The surface that the binder covers on its target, a HicB family protein from the Parcubacteria group, is a helical face and the strands beside it. Aliphatic and aromatic side chains lie across its middle, with a glutamate on either flank. The binder is an antibody Fv, with VH and VL each numbered sequentially from its first residue. Every structure and binding effect described here is computed, and none is measured.

The target sequence is: MKYKNTLNKGSVRYIIFEEDNVWYGVALEFNIVESGDNPIEVLSLLFESIEGYIETARKIKSRPMPLNQKPDKEYEDMWQRMYFV

The starting design is: VH: DVQLQESGPSLVKPSQTLSLTCSVTGDSVIIGAISWIRKFPGNRLEYMGYVSDSGNPFYNPSLKSRISITRDTSKNQYYLDLNSVTTEDTATYYCANIFMDYWGQGTLVTVSA VL: DIVLTQSPATLSVTPGNSVSLSCRASQSVSKLLHWYQQKSHESPRLLIKFAKYLDSGIPSRFSGSGSGTDFTLSINSVETEDFGMYFCQQLKSDPYTFGGGTKLEIK

Co-folded model of the target and the binder:
Amino acid sequence: MKYKNTLNKGSVRYIIFEEDNVWYGVALEFNIVESGDNPIEVLSLLFESIEGYIETARKIKSRPMPLNQKPDKEYEDMWQRMYFV
Amino acid sequence: DVQLQESGPSLVKPSQTLSLTCSVTGDSVIIGAISWIRKFPGNRLEYMGYVSDSGNPFYNPSLKSRISITRDTSKNQYYLDLNSVTTEDTATYYCANIFMDYWGQGTLVTVSA
Amino acid sequence: DIVLTQSPATLSVTPGNSVSLSCRASQSVSKLLHWYQQKSHESPRLLIKFAKYLDSGIPSRFSGSGSGTDFTLSINSVETEDFGMYFCQQLKSDPYTFGGGTKLEIK
Repeated sequence: MKYKNTLNKGSVRYIIFEEDNVWYGVALEFNIVESGDNPIEVLSLLFESIEGYIETARKIKSRPMPLNQKPDKEYEDMWQRMYFV
Repeated sequence: DVQLQESGPSLVKPSQTLSLTCSVTGDSVIIGAISWIRKFPGNRLEYMGYVSDSGNPFYNPSLKSRISITRDTSKNQYYLDLNSVTTEDTATYYCANIFMDYWGQGTLVTVSA
Repeated sequence: DIVLTQSPATLSVTPGNSVSLSCRASQSVSKLLHWYQQKSHESPRLLIKFAKYLDSGIPSRFSGSGSGTDFTLSINSVETEDFGMYFCQQLKSDPYTFGGGTKLEIK
């Protein structure tokens, strides 16, 4: 199977949304979820988490699958609605 | 795609309320929130605040006593009200999404007697 | 308020050459810094998110680096469409202040 993301190349999709006065940020291919009171801060946390995830993957010479995870259906559906309405 | 467009009066008198509308067309769901930013003569930019699609605002503390940012989701419109303006509020006003990658074209508002 | 100081105020460059623009914060903003381009009669355009992440559609000749108080926007092989104003913005502390800008102009 050919993976979109490798240690040196790829992309990760993300979404930001508010639910019950809490903001959430999700990195789909890494299944990272961040939350907080302010969407700017949540986005900042999300990018820091993405960076840290990639740095760790490179340090341990990770296999491809952890960089190409299948997101929960709820988040995949949110992504599709946001870009294909 | 998303398109943002500011509208409102180009001239406001001191002590009045400056009222602007940001109209959003296209995929408004991906915005999440709308910010207002202004650019003064001399190229100084100021972040004014935002309102989320849930109606929750966030305001620059320097403006908090005078500013209101609201929205009407049925019209895909977002509003800026700035009370008690002075000539120092003369600026080009922009709306943008919360992530700052979609901007309106801007509208110049002049405050003068 | 966190003050962002951009230098130089004006940078003259011949197309094809590379440049670096500086943004310095009065206190640490971690990596919470954006870079914008604004050409005459246009709205600002987001270039770099959180110090180093290119926004979608931004050419790879643009790059950003730095953290804490010192940040750099670099443009490799400047093209004629790159001339204009460049601003940094910190997102660490309210209010989310902008720098005073650097004008990039043709030499």

Residues labelled VH or VL belong to the binder, and all others to the target. Initially, VH CDR-H2 hydrogen bonds to Glu18 and Asn21, CDR-H3 rests on Ile16, Pro39 and Leu43, and VL follows the helix from Ile40 to Glu51. Each variant is compared with the baseline, the best design up to that point.

The first variant changes VL Leu32 to Asn in CDR-L1, where the leucine lies against Ser44. The prediction is enhanced binding, and the edit enters the baseline. The asparagine hydrogen bonds to Ser44, probably giving its hydroxyl a more suitable partner than a hydrocarbon side chain.

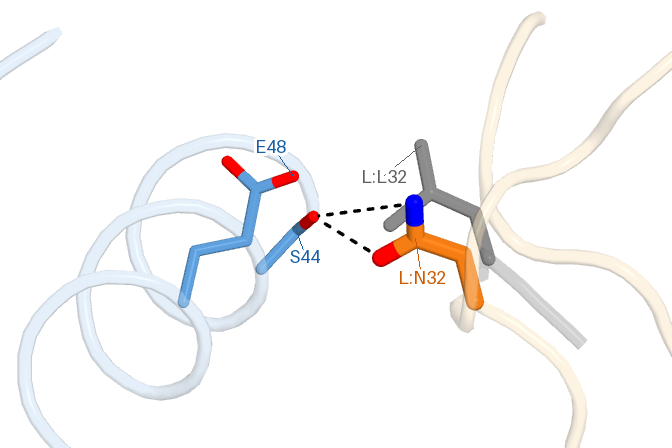
VL Leu32 to Asn near Ser44 and Glu48, with the old side chain gray, the new one orange and target residues blue. These views use one predicted model apiece and draw its polar contacts as dashes; the text follows the consensus of the predictions, so the two can differ.

The next variant combines VH Gly32 to Ser with VH Ser54 to Val. The glycine grazes Trp23, and the original serine hydrogen bonds to Glu18. When both are applied, contact with the target should weaken, so the baseline stands. VH Ser32 meets Trp23 and bonds to the Ile16 backbone, while VH Val54 only leans on Glu18. Replacing glycine may strain CDR-H1, but the two effects cannot be separated.

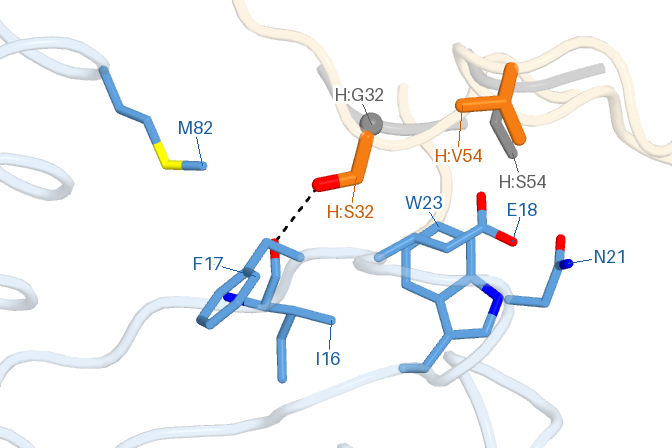
VH Gly32 to Ser and VH Ser54 to Val, with Ile16, Glu18, Trp23 and neighbouring target residues.

VL Ser30 to Val alters a CDR-L1 residue that only brushes Glu48. Introduced into the binder, it gives a predicted affinity that is essentially conserved, and it is not retained. The valine finds no lasting partner, suggesting that this position is peripheral.

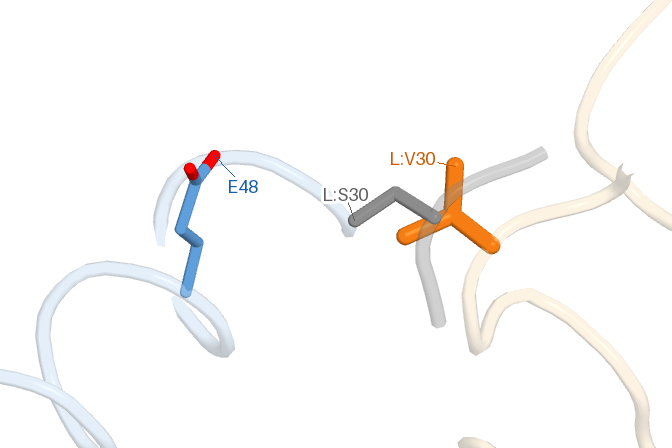
VL Ser30 to Val beside Glu48.

VH Asp53 to Ser is paired with VL Tyr53 to Phe. The aspartate has no stable contact, and the tyrosine lies on Phe47. Our model suggests that the pair enhances recognition of the target, and both edits are carried forward. VL Phe53 stays on Phe47, VH Ser53 comes just within reach of Glu18, and CDR-H1 gains contacts with Tyr83 and Phe84 near the target's C terminus. Removing a negative charge near Glu18 may help, as may a less polar ring on Phe47, but neither edit is tested alone.

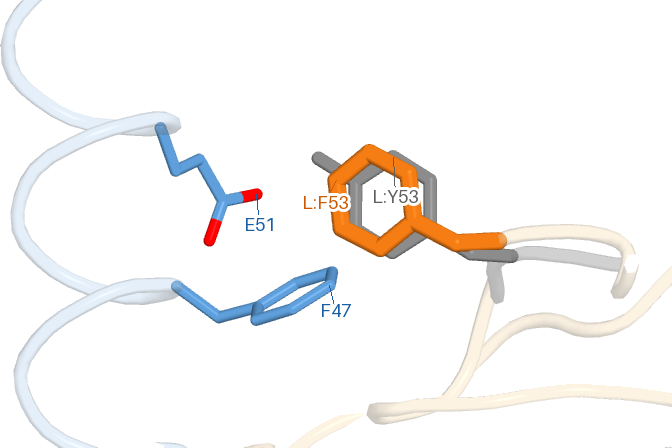
VL Tyr53 to Phe, with Phe47 and Glu51.

Another variant joins VH Ile30 to Ala with VH Ser52 to Lys. The isoleucine touches Tyr83 and shares a backbone hydrogen bond with Phe84, while the serine bonds to Glu18 and sits against Trp23. What the pair does to predicted binding is weaken it, and it is discarded. The pose shifts, with the alanine scarcely reaching Met82 and the lysine bonding to the Asp37 backbone instead of Glu18. Either the lost packing or the long lysine could be responsible.

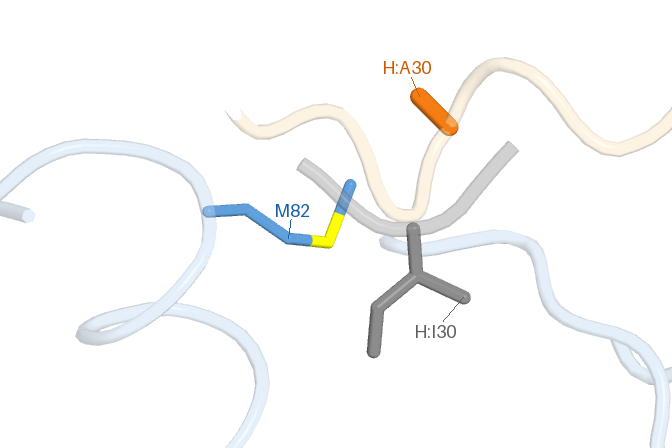
VH Ile30 to Ala near Met82, with the old binder laid onto the new pose.

VH Tyr50 to Phe and VL Phe50 to Asp edit two aromatic residues, the first lying on Pro39 and Ile40, the second across Leu43, Ser44 and Phe47. If both are applied, binding is expected to go down, leaving the baseline in place. VH Phe50 preserves the tyrosine's contacts, whereas VL Asp50 keeps only Phe47. A carboxylate on this largely nonpolar patch is the likelier cause, although the pairing leaves that unproven.

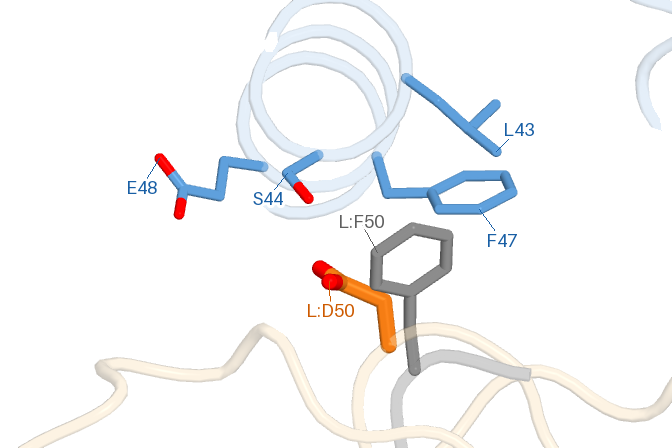
VL Phe50 to Asp, with Leu43, Ser44, Phe47 and Glu48.

VH Ala33 to Tyr enlarges a CDR-H1 residue in slight contact with Trp23 and Phe84. The calculation calls for reduced binding, and the alanine stays. The tyrosine lies against Trp23 and bonds to the Glu18 backbone, but VH Val29 and VH Ile30 lose their packing on Phe84 and Tyr83. The ring may be accommodated only by disturbing the surrounding loop.

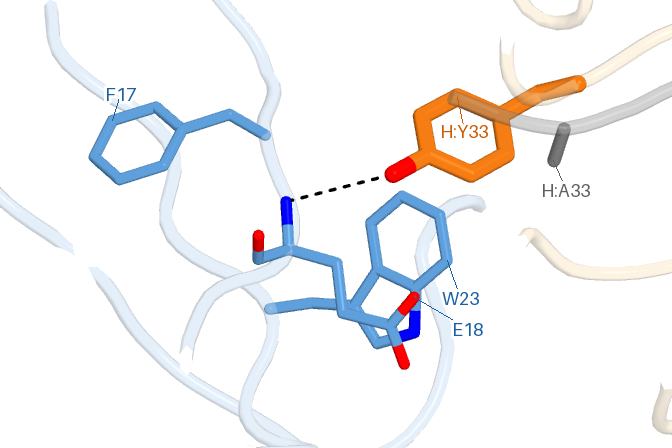
VH Ala33 to Tyr, with Phe17, Glu18 and Trp23.

VH Ile31 to Glu replaces a side chain resting on Phe84. With this edit, the modelled association should loosen, so it is set aside. The glutamate lies against Met82, and nearby contacts with the C-terminal segment rearrange. A charge is plausibly a poor match for these hydrophobic residues.

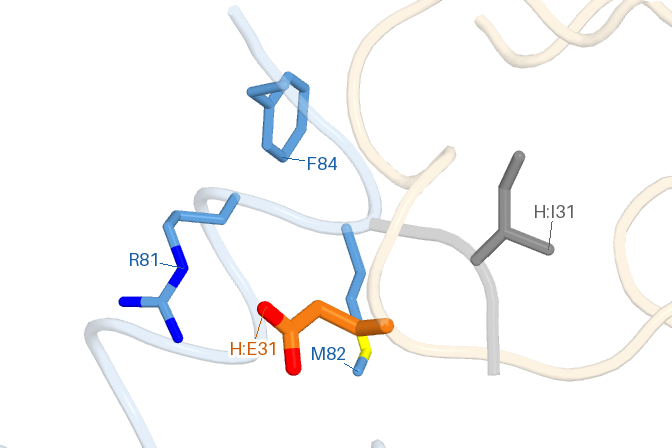
VH Ile31 to Glu, with Arg81, Met82 and Phe84.

VH Ser52 to Gln is combined with VH Phe99 to His. The serine engages Glu18 and Trp23, while the CDR-H3 phenylalanine touches Tyr14, Ile16, Leu43 and Val85, also bonding to the last through its backbone. Together the edits give a computed affinity that is about the same, and neither is adopted. The glutamine trades its bond to Glu18 for one to Trp23, and the histidine keeps only Tyr14 and Ile16. New packing on Ile40 and Ile50 elsewhere may offset the losses.

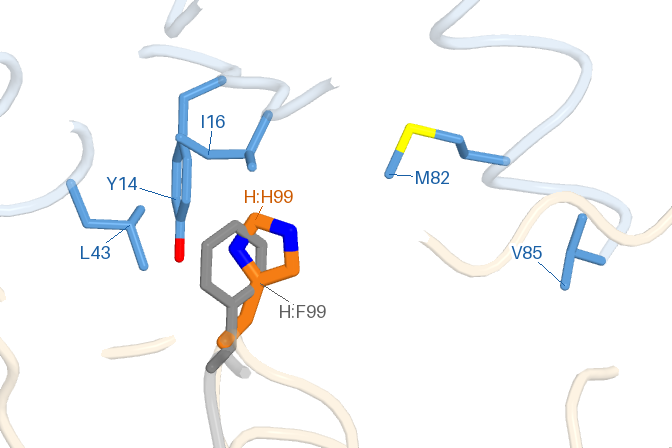
VH Phe99 to His, with Tyr14, Ile16, Leu43, Met82 and Val85.

VH Phe99 to Thr, made alone, removes the same ring from Tyr14, Ile16, Leu43 and Val85. Our model suggests that it improves recognition, and it joins the baseline. The threonine retains Tyr14 and Leu43, while VH Ile98 gains Ile40, VH Ile30 gains Met82 and VH Tyr102 gains Tyr83. A smaller residue may let the loops settle more favorably. Several VH contacts with Phe84 disappear, so their loss in earlier variants is not a sufficient explanation of those results.

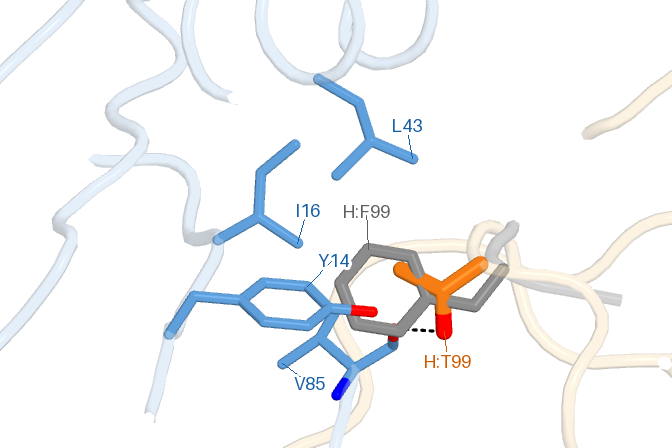
VH Phe99 to Thr, with Tyr14, Ile16, Leu43 and Val85.

VH Tyr102 to Val changes the CDR-H3 residue now lying on Tyr83. Its predicted effect is to leave binding much as it is, and the tyrosine is kept. The valine has no persistent target contact, which implies that the meeting of the two rings contributes little.

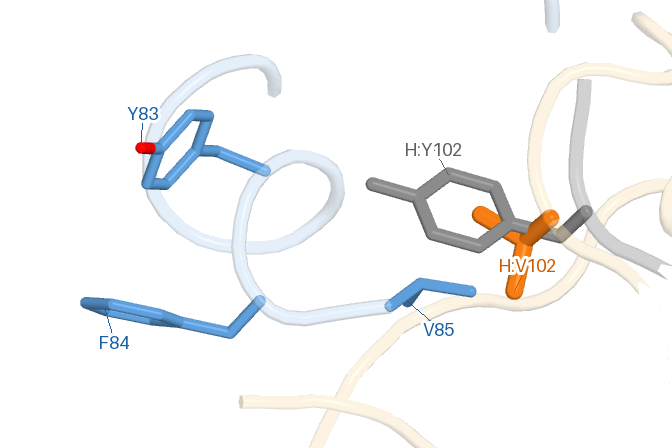
VH Tyr102 to Val, with Tyr83, Phe84 and Val85.

VL Phe53 to Ile revisits a CDR-L2 ring that now spans Phe47, Ile50 and Glu51. If it is applied, binding is expected to fall, and the baseline is unchanged. The isoleucine reaches only Phe47, and VL Lys52 stops packing against Glu51. A broad, flat side chain apparently covers this end of the helix better than a branched one.

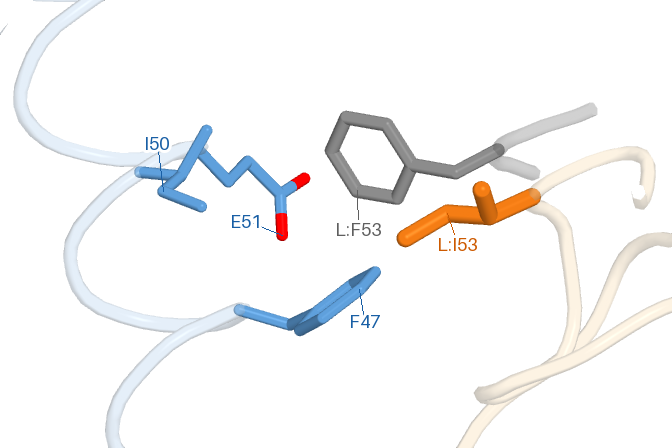
VL Phe53 to Ile, with Phe47, Ile50 and Glu51.

VH Ser52 to Arg accompanies VH Ile98 to Thr. The serine again starts on Glu18 and Trp23, and the isoleucine on Pro39 and Ile40. The verdict from computation is reduced binding, and both edits are dropped. The arginine forms a salt bridge with Glu18, touches Trp23 and bonds to the Asp37 backbone. The threonine keeps Pro39 but exchanges Ile40 for Val85. Lost hydrophobic cover may outweigh the salt bridge, or a long cation may fit poorly, as the lysine variant also allows.

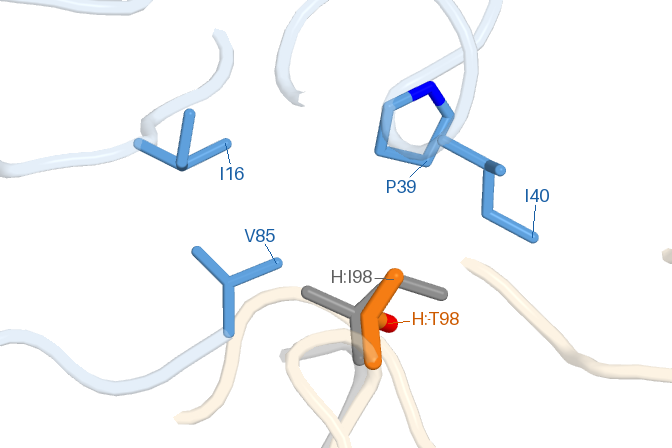
VH Ile98 to Thr, with Ile16, Pro39, Ile40 and Val85.

VH Tyr102 to Gly removes the side chain that touches Tyr83 altogether. When it is applied, contact with the target should persist at about the same strength, and the baseline stands. The glycine makes no regular contact, though VH Asn56 picks up a bond to Glu18. As with valine, the ring appears dispensable.

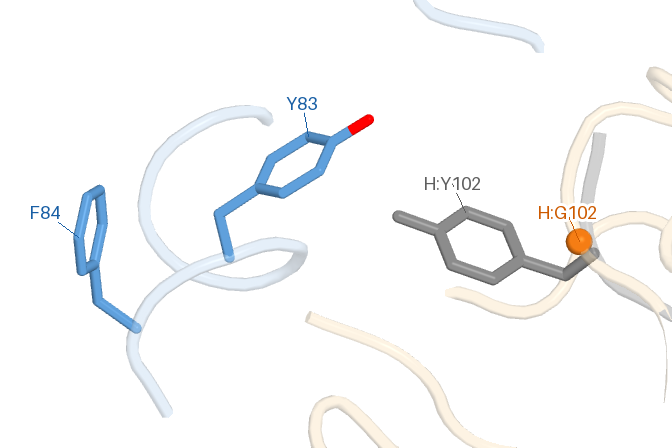
VH Tyr102 to Gly, with Tyr83 and Phe84.

VH Asn97 to His alters a CDR-H3 residue that only skims Phe84. In the binder it gives a predicted affinity that is improved, and it is carried forward. The pose shifts, and both the histidine and VH Ile31 lie against Met82, while VH Ser28 and VH Val29 bond to the backbone of Met82 and Arg81, respectively. This closer hold on the C-terminal helix probably outweighs the packing lost elsewhere, including on Trp23 and Ile40.

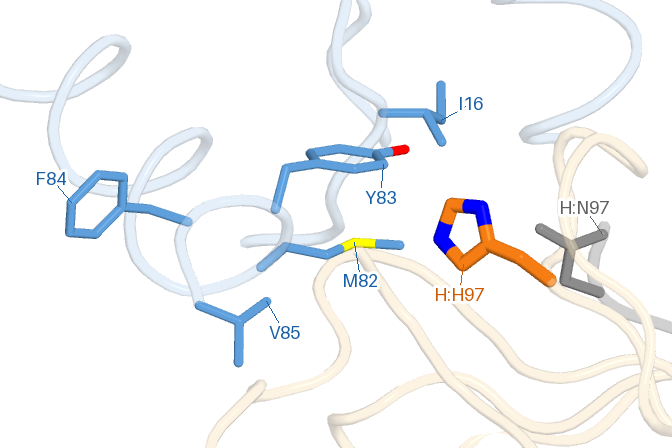
VH Asn97 to His, with Ile16 and the segment from Met82 to Val85.

VL Phe50 to Ile replaces the ring over Leu43, Ser44 and Phe47 with another hydrophobic side chain. Our model suggests that it severely hinders recognition, and the phenylalanine remains. The isoleucine touches Ser44 and Phe47 but misses Leu43, which VH Thr99 also loses. Since aspartate likewise missed Leu43, the ring's reach and shape seem to matter beyond hydrophobicity alone.

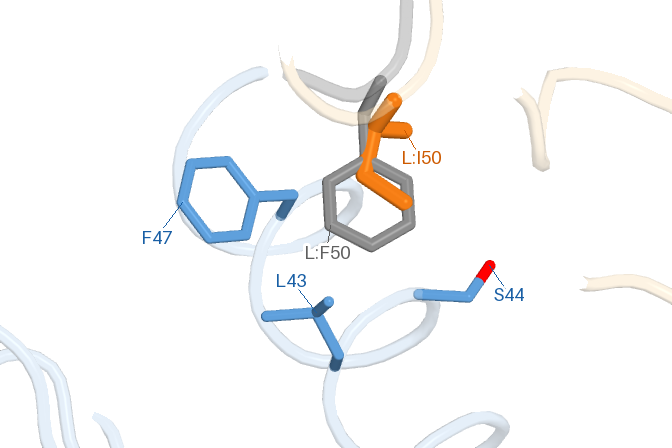
VL Phe50 to Ile, with Leu43, Ser44 and Phe47.

VH Ser54 to Pro removes a CDR-H2 hydroxyl bonded to Glu18. Its computed effect is to leave binding roughly level, and it is not adopted. The proline rests against Glu18, and CDR-H1 gains contacts with Met78 and the Ile16 backbone. The hydrogen bond therefore seems replaceable, and its loss alone may not account for the earlier result with valine.

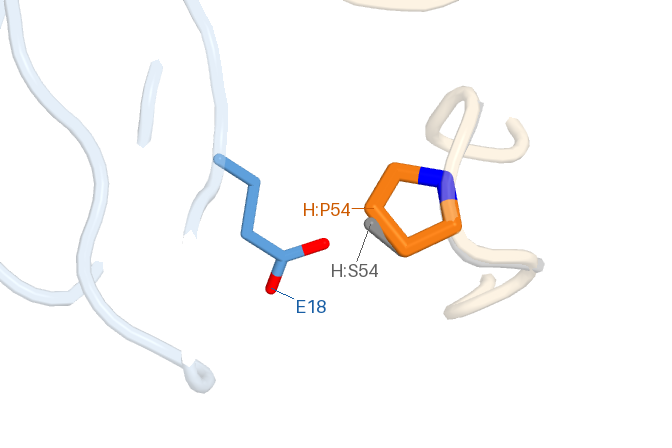
VH Ser54 to Pro beside Glu18.

The best design overall carries VH Asp53 to Ser, VH Asn97 to His, VH Phe99 to Thr, VL Leu32 to Asn and VL Tyr53 to Phe. It is predicted to bind far better than the starting design, with a confidently modelled interface.

Its sequence is: VH: DVQLQESGPSLVKPSQTLSLTCSVTGDSVIIGAISWIRKFPGNRLEYMGYVSSSGNPFYNPSLKSRISITRDTSKNQYYLDLNSVTTEDTATYYCAHITMDYWGQGTLVTVSA VL: DIVLTQSPATLSVTPGNSVSLSCRASQSVSKNLHWYQQKSHESPRLLIKFAKFLDSGIPSRFSGSGSGTDFTLSINSVETEDFGMYFCQQLKSDPYTFGGGTKLEIK

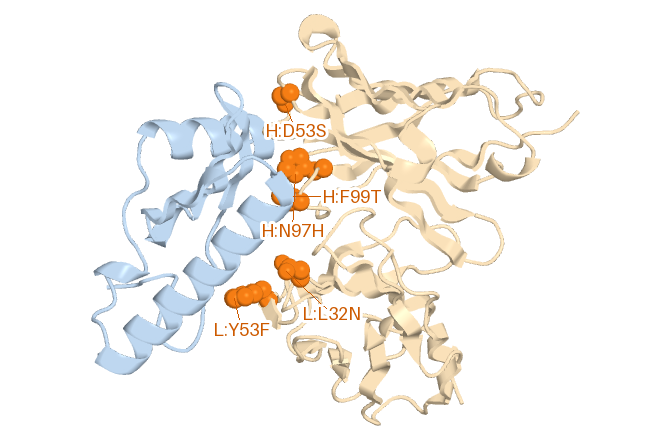
The whole final complex, with the target pale blue, the binder pale orange and side chains that differ from the start as orange spheres.

On this target, the predictions favor aromatic cover of the helix, above all phenylalanine at VL position 50 over Leu43 and Phe47, and also at VL position 53 over Phe47 and Ile50. They favor a polar partner for Ser44 in VL Asn32, a compact VH Thr99 against Tyr14 and Leu43, and VH His97 with a hydrophobic VH Ile31 around Met82. The best design also keeps nonpolar contact with Pro39 and Ile40, small polar CDR-H2 residues around Glu18, and VL Lys31 and VL Lys52 paired with Glu51, although those lysines are untested. VL position 30 and VH positions 54 and 102 appear more tolerant. The predictions disfavor isoleucine in place of either CDR-L2 ring, a bulky ring at VH position 33 and a negative charge at VH position 31. Less certainly, since they appear only in paired edits, aspartate at VL position 50 and long cations at VH position 52 are also best avoided.